Reading a nanobody interface on a Streptomyces SRPBCC protein

An arginine stands out at this site, on a loop beside a pair of glycines and a hydrophobic helical surface. The target is an SRPBCC family protein from an unclassified Streptomyces, possibly a single domain of it, and the binder is a nanobody. Every structure and outcome here comes from computational prediction, and none has been measured in an experiment.

Target: MPDFEFSTHIDAPIERAWSVVSDIGGWPELTPSIDSVESLDTDSVLVGNRFSIKQPKLRQAVWTVTEIREGHSFTWESKSGGITTRGVHALTEENGGVKLTLSVHQSGVLAGIVGVLAGSTTRRYLSLEGNGIKKHSEQAAS

Starting nanobody: QVQLQESGGGLVQAGGSLRLSCAASGSTGEFDNVGWYRQAPGKQREFVAISWQELPLYAGSVKGRFTISRDNAKNTVYLQMNSLEPEDTAVYYCNVFVSDTQYWGQGTQVTVSA

Predicted structure:
């Protein structure tokens, strides 16, 4: 089970939502929770590809794609001493559109401390990102 | 090998302030998730503050009174302690990660008198 999760309905085709989710380089324009993204390998969401991401108040962090279900989900991880953070971006079809689910799981010796004390920031950033993806996905369709 | 040396402890009256320093030497690698812990006599070591990805996080008992900070040019971590209370009396330890390896300092005594 993830430690943190945000879900929202997107009133758009899954292909449109996926094009927004998988365009990681475009995310700074979608959400205030991401200041910048730099692709370290290629721009594509492919296993092994890395993205350097700056979020407000946090240090630049490298996220590595570990799993992809093309058109539906990807998983990536970022490591900081004593903690590994795993994120999942997932789309599933549902009545009239798609459900976007963003989830985070943290492991390592510091996960308990960080999860408790940074949890409100984690939840806020997930909701900002998820709502940004929703708004952008719906703009082109409607 | 990383060696950590705390300093800045001492005796202070309740309501006073102290600034602890933790100087790192031995390794030139990046320090990650720098933090402060403390241990009072007869108690277990407890979390005080950590700078996780440069986001400062504090134990509830010290939030608003203590501030963790860092000077990367000097490889030094600080803990500014304000509005000290007798319950803050403890040996304070700094802690860093280099990759997944944890390093601890030897500790500095803080004593807060009524």
């Amino acid at each position: 089970m993830p430690d943190f999760e945000f879900s929202t309905h997107i009133d758009a085709p899954i292909e449109r939502a996926w094009s927004v989710v998988s365009d990681i380089g475009g995310w700074p324009e979608l959400t205030p929770s991401i200041d910048s993204v730099e692709s370290l390998d290629t721009d594509s969401v492919l296993v092994g590809n890395r993205f350097s991401i700056k979020q407000p108040k946090l240090r630049q962090a490298v996220w590595t794609v570990t799993e992809i279900r093309e058109g539906h989900s990807f998983t990536w991880e970022s490591k900081s001493g004593g903690i590994t953070t795993r994120g999942v971006h997932a789309l599933t079809e549902e009545n009239g559109g798609v459900k976007l689910t963003l989830s985070v799981h943290q492991s390592g010796v510091l996960a308990g401390i960080v999860g408790v004390l940074a949890g409100s920031t984690t939840r806020r950033y997930l909701s900002l990102e998820g709502n940004g993806i929703k708004k952008h996905s719906e703009q082109a369709a409607s | 090998q990383v060696q950590l040396q705390e300093s800045g402890g001492g005796l202070v009256q309740a309501g006073g302030s102290l600034r602890l320093s933790c100087a790192a030497s031995g390794s030139t690698g990046e320090f990650d998730n720098v933090g402060w812990y403390r241990q009072a006599p007869g108690k277990q070591r407890e979390f005080v503050a950590i700078s996780w990805q440069e986001l400062p996080l504090y134990a509830g008992s010290v939030k608003g009174r203590f501030t963790i900070s860092r000077d990367n040019a000097k490889n030094t971590v600080y803990l500014q302690m304000n509005s000290l209370e007798p319950e803050d009396t403890a040996v304070y330890y700094c802690n860093v990660f280099v990759s997944d390896t944890q390093y601890w300092g030897q500790g500095t005594q803080v004593t807060v008198s009524a």

Numbering runs sequentially along each chain, without an antibody scheme. The arginine is the target's R59, which starts in a salt bridge with the binder's D32. The target's G81 and G82 lie against CDR1 and CDR3, while its helical L110, I113, V114, L117 and A118 are covered largely by CDR2 and framework F47. Each design makes one substitution in the reference, the best binder so far, and is compared with it.

N33F, in CDR1, is predicted to be strongly deleterious. The asparagine hydrogen-bonds to the target's S80 and G81 backbone while resting against L110. Phenylalanine makes neither bond and reaches toward I113 and L117; the pose shifts, and the binder's F47 loses those same residues. The ring seems to trade away a polar anchor for surface that was already covered.

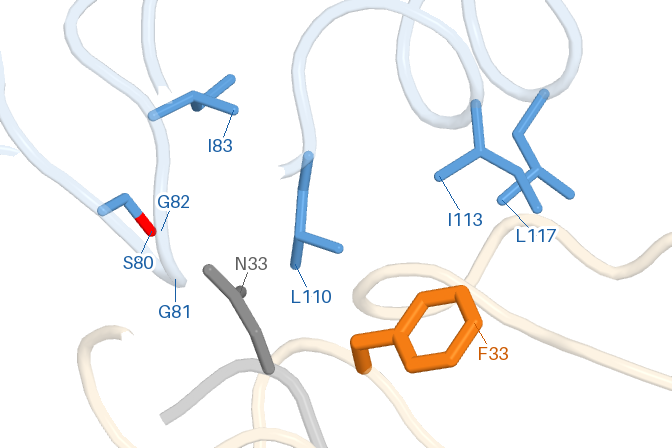
N33F near target S80, G81, L110, I113 and L117, with the old side chain gray, the new one orange and target residues blue. Throughout, dashed lines are the polar contacts of just the one model drawn; a bond that most other predictions lack is treated as absent in the text.

V98I, in CDR3, is predicted to be beneficial and becomes the reference. Neither side chain makes steady contact with the target, so the interface offers no explanation. The extra methylene may help support the loop.

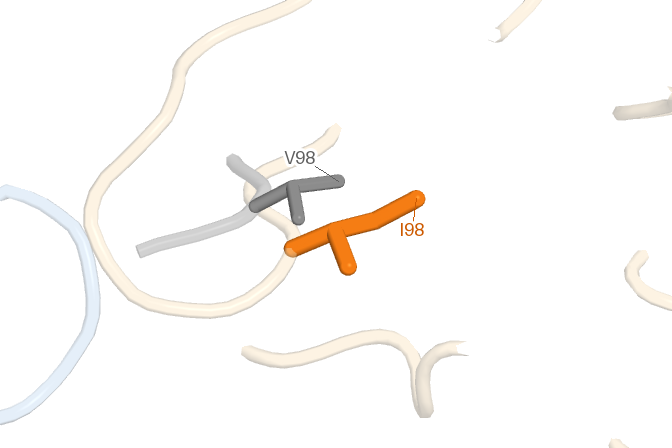
V98I, with no target residue near enough to draw.

For I50F, in CDR2, the prediction is strongly deleterious. Isoleucine sits against the target's L110, and phenylalanine keeps that contact and adds V114. However, the binder's Q53 loses its backbone-to-backbone bond with R59, and L55 leaves the target's L58. The bulkier ring probably disturbs how CDR2 sits.

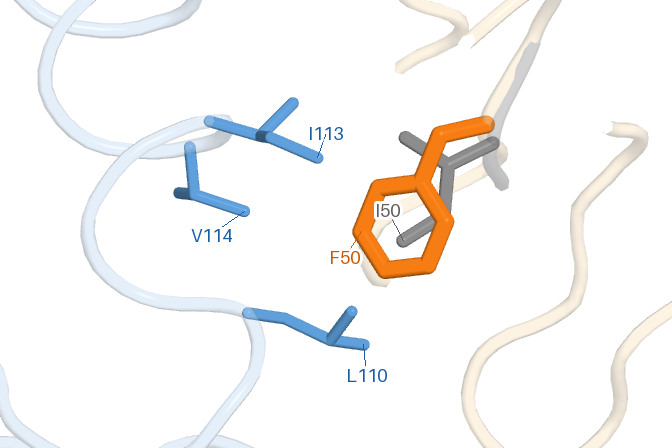
I50F beside target L110, I113 and V114.

S99R is predicted to be neutral, and the reference keeps its serine. Both residues only graze the target's G81, which suggests that this CDR3 side chain has little to do at the interface.

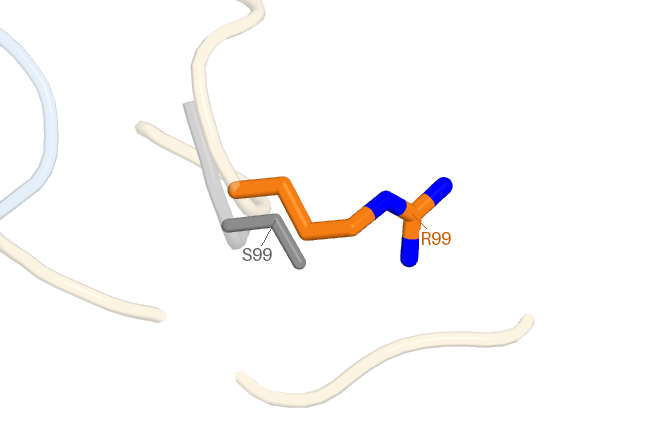
S99R, with no target residue within drawing range.

Back in CDR1, D32A is predicted to be deleterious. Aspartate pairs with the target's R59, lies against S80 and G81, and hydrogen-bonds to the G81 backbone. Alanine hardly reaches R59 or G81, and the binder's N33 also loses its bond to S80. The carboxylate appears to tie the two target loops to CDR1.

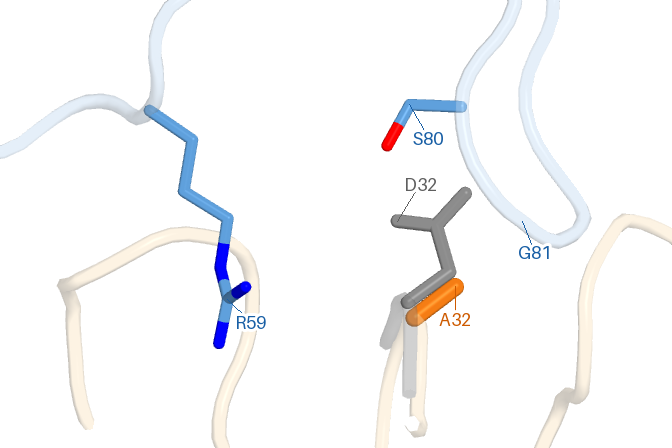
D32A with target R59, S80 and G81.

Y58R, in CDR2, is also predicted to be deleterious. Tyrosine and arginine alike only brush the target's L117, so direct contacts explain little. Elsewhere the binder's I50 loses L110 and the hydrogen bonds of Q53 and E54 rearrange, so the effect may be indirect.

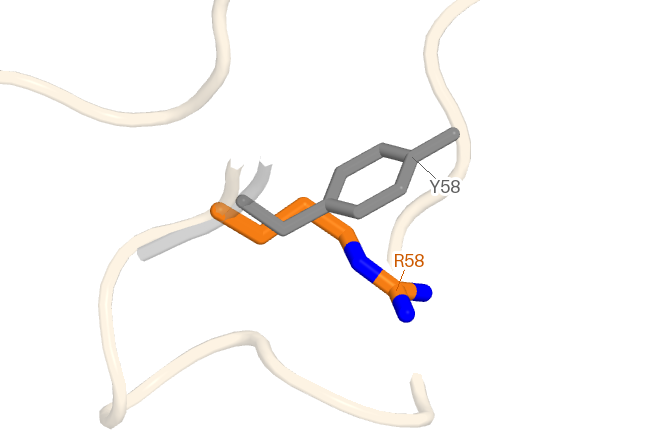
Y58R, with no target residue close enough to show.

The prediction for L55P is deleterious. This CDR2 leucine leans on the target's L58, whereas proline has no steady partner. Hydrogen bonds around R59 are reshuffled, and the binder's E54 loses contact with it. Proline restricts the backbone and lacks an amide hydrogen, which may suit this turn poorly.

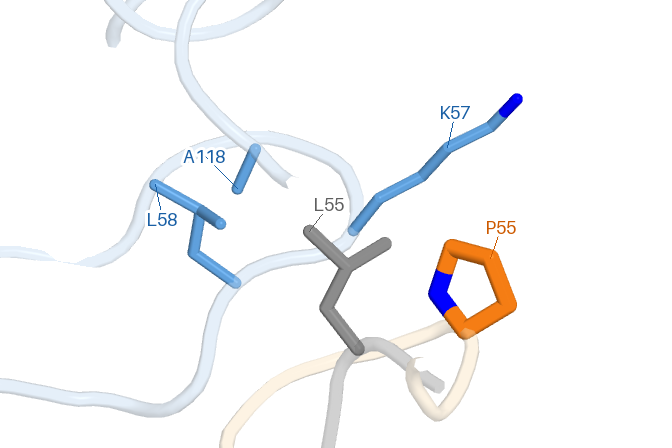
L55P near target K57, L58 and A118.

In CDR3, F97Q is predicted to be strongly deleterious. Phenylalanine spans the target's G81, G82, V109 and L110; glutamine retains only glancing contacts, and the binder's D32 loses both its R59 salt bridge and its G81 bond. Glycines leave the backbone exposed, and a flat ring likely covers it better than a flexible polar chain.

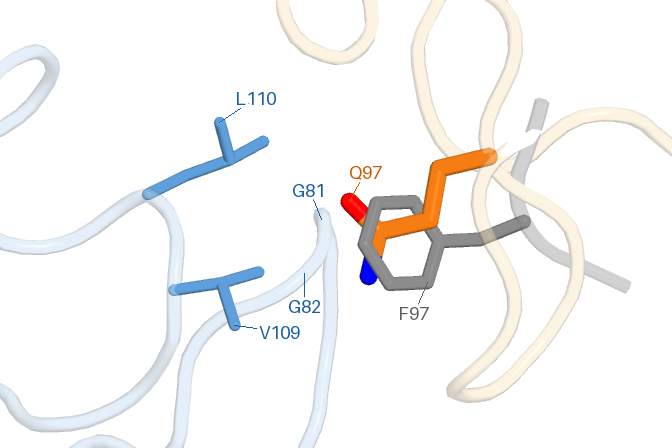
F97Q against target G81, G82, V109 and L110.

F97Y is predicted to be deleterious too, though less severely. Tyrosine keeps the target's glycines and L110 but loses V109. The ring preserves much of the fit, while its hydroxyl may be awkward beside this nonpolar patch.

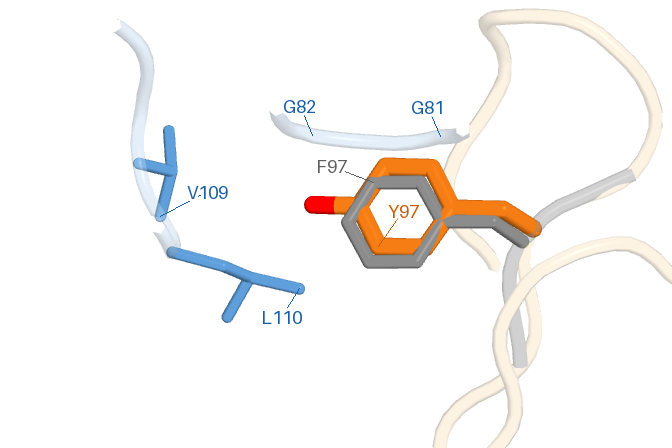
F97Y against target G81, G82, V109 and L110.

L55E is predicted to be beneficial and joins V98I in the reference. The contact with the target's L58 goes, and glutamate lightly touches K57. The binder's N33, W52 and Q53 form new hydrogen bonds with R59, but proline produced those too, so they are unlikely to account for the gain. A negative charge near the basic K57 and R59 loop is a more plausible reason.

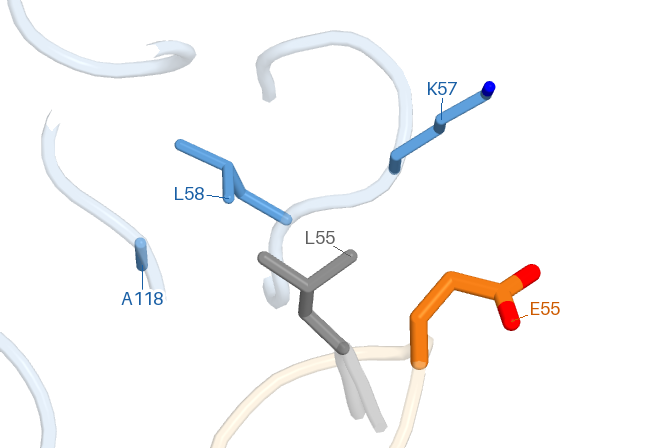
L55E near target K57, L58 and A118.

N33Y comes out strongly deleterious in the prediction. Asparagine now hydrogen-bonds to the target's R59 as well as S80 and the G81 backbone. Tyrosine contacts G81 and L110 but makes none of these bonds, and the binder's I50 comes away from L110. As with phenylalanine, a ring seems a poor replacement for the compact amide.

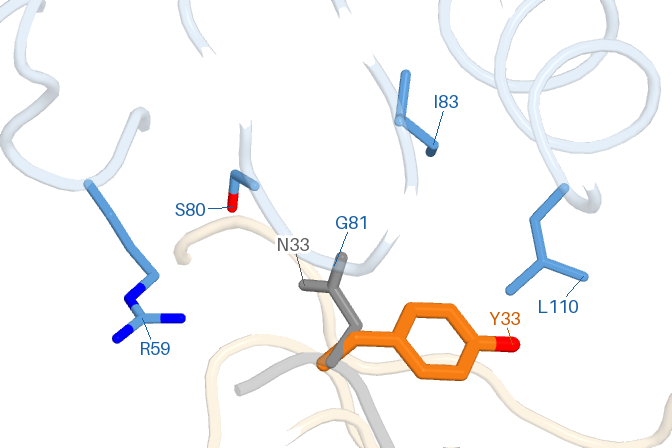
N33Y among target R59, S80, G81, I83 and L110.

F97I is predicted to be deleterious. Isoleucine still meets the target's G81, G82 and L110 but gives up V109, and the binder's D32 loses its bond to G81. Hydrophobicity alone appears insufficient, with the reach and flatness of phenylalanine also mattering.

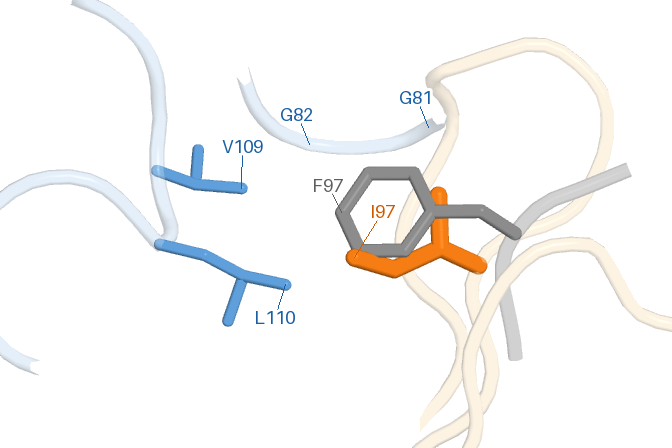
F97I against target G81, G82, V109 and L110.

F31E, in CDR1, is predicted to be beneficial and is carried forward. Neither residue has a steady target contact. Elsewhere, the binder's E55 gains a salt bridge with K57 and S99 a backbone-to-backbone bond with G82, while Y37 loses I113 and W52 loses A118 and its R59 bond. The gain looks indirect, perhaps through loop conformation or added negative charge near a basic site.

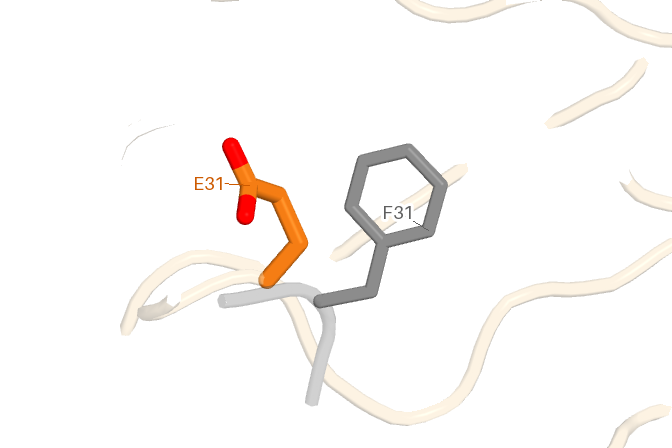
F31E, with no target residue near enough to draw.

E54F, in CDR2, is predicted to be strongly deleterious. In the current reference, this glutamate forms a salt bridge with the target's K54, bonds backbone to backbone with K57, and lies along K57 and L58. Phenylalanine keeps the nonpolar contacts and adds T121, but both polar links vanish, as does the binder's E55 bridge to K57. Charge pairing seems to count for more here than added surface.

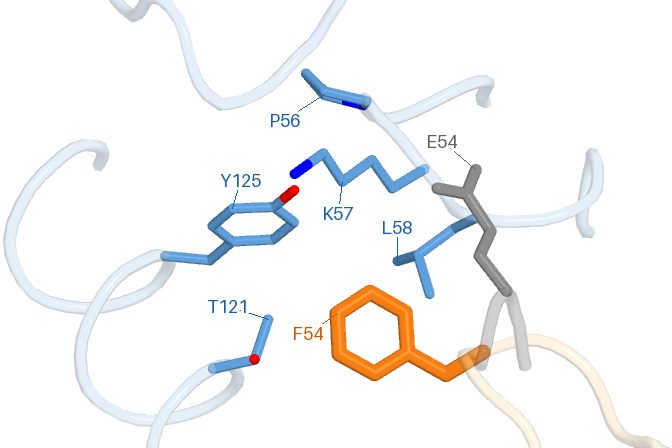
E54F, with the old binder laid onto the new pose, near target K57, L58 and T121.

For N33S, the predicted effect is strongly deleterious. Asparagine bonds to the target's R59 and G81 backbone and touches L110, whereas serine only skims G81 and L110. The binder's D32 also loses its salt bridge. Since both larger and smaller residues fare badly, the position probably needs the amide's particular length and bonding geometry.

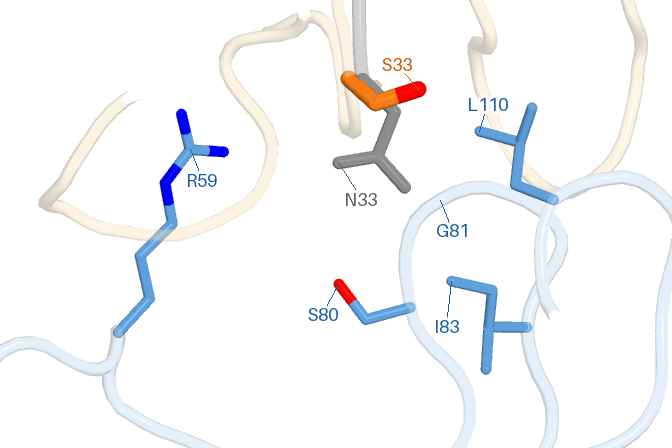
N33S among target R59, S80, G81, I83 and L110.

S99A is predicted to be neutral and is not adopted. Alanine keeps the hydrogen bond to the target's G82, as expected for a bond between backbones that needs no serine hydroxyl.

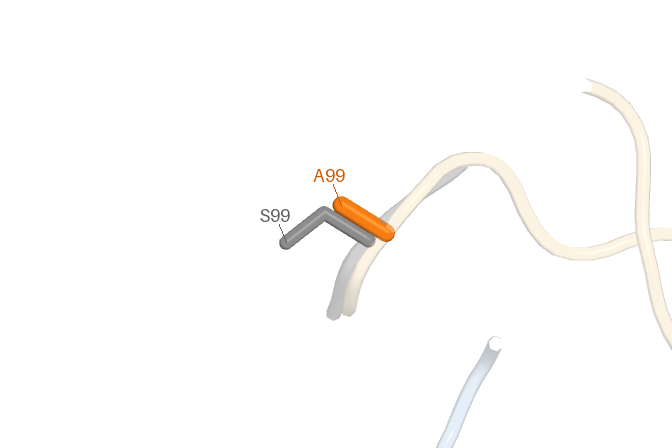
S99A, with no target residue within drawing range.

E55R is predicted to be strongly deleterious. Glutamate's salt bridge with the target's K57 gives way to a hydrogen bond from arginine to T121, and the binder's E54 loses its hold on K57 too. The positive charge likely turns this part of CDR2 away from the lysine, consistent with the preference for glutamate over leucine.

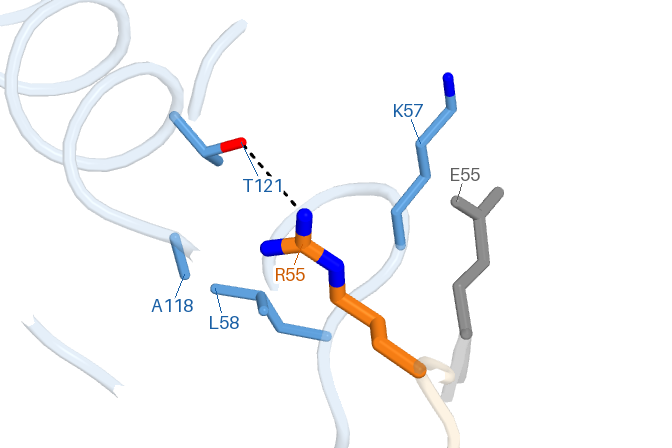
E55R near target K57, L58, A118 and T121.

The best design overall carries F31E/L55E/V98I and is predicted to be far better than the start, with a confidently modelled interface.

Final nanobody: QVQLQESGGGLVQAGGSLRLSCAASGSTGEEDNVGWYRQAPGKQREFVAISWQEEPLYAGSVKGRFTISRDNAKNTVYLQMNSLEPEDTAVYYCNVFISDTQYWGQGTQVTVSA

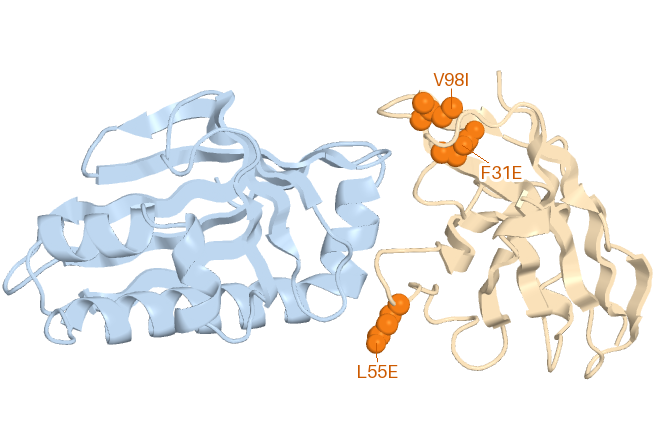
The final complex, with the target pale blue, the binder pale orange and the side chains that differ from the start as orange spheres.

The predictions favor a binder that meets the target's basic edge with acids: D32 for R59, E54 for K54 and E55 for K57. At the target's glycine loop they favor asparagine at binder position 33, bonding to G81 and nearby R59, and phenylalanine at 97, reaching from the glycines to V109 and L110. The target's helical surface takes nonpolar side chains, with the binder's I50 preferred over phenylalanine; F47, W52 and L57 also cover it, though they were never varied. Binder position 99 contributes through its backbone and tolerates the substitutions tried, while E31 and I98 help without steady contact.

The predictions disfavor aromatic rings at binder positions 33, 50 and 54, shortened side chains at 32 and 33, proline or arginine at 55, arginine at 58, and glutamine, tyrosine or isoleucine at 97. Extra hydrophobic contact is not expected to pay when it costs the hydrogen bonds and salt bridges along the target's loops.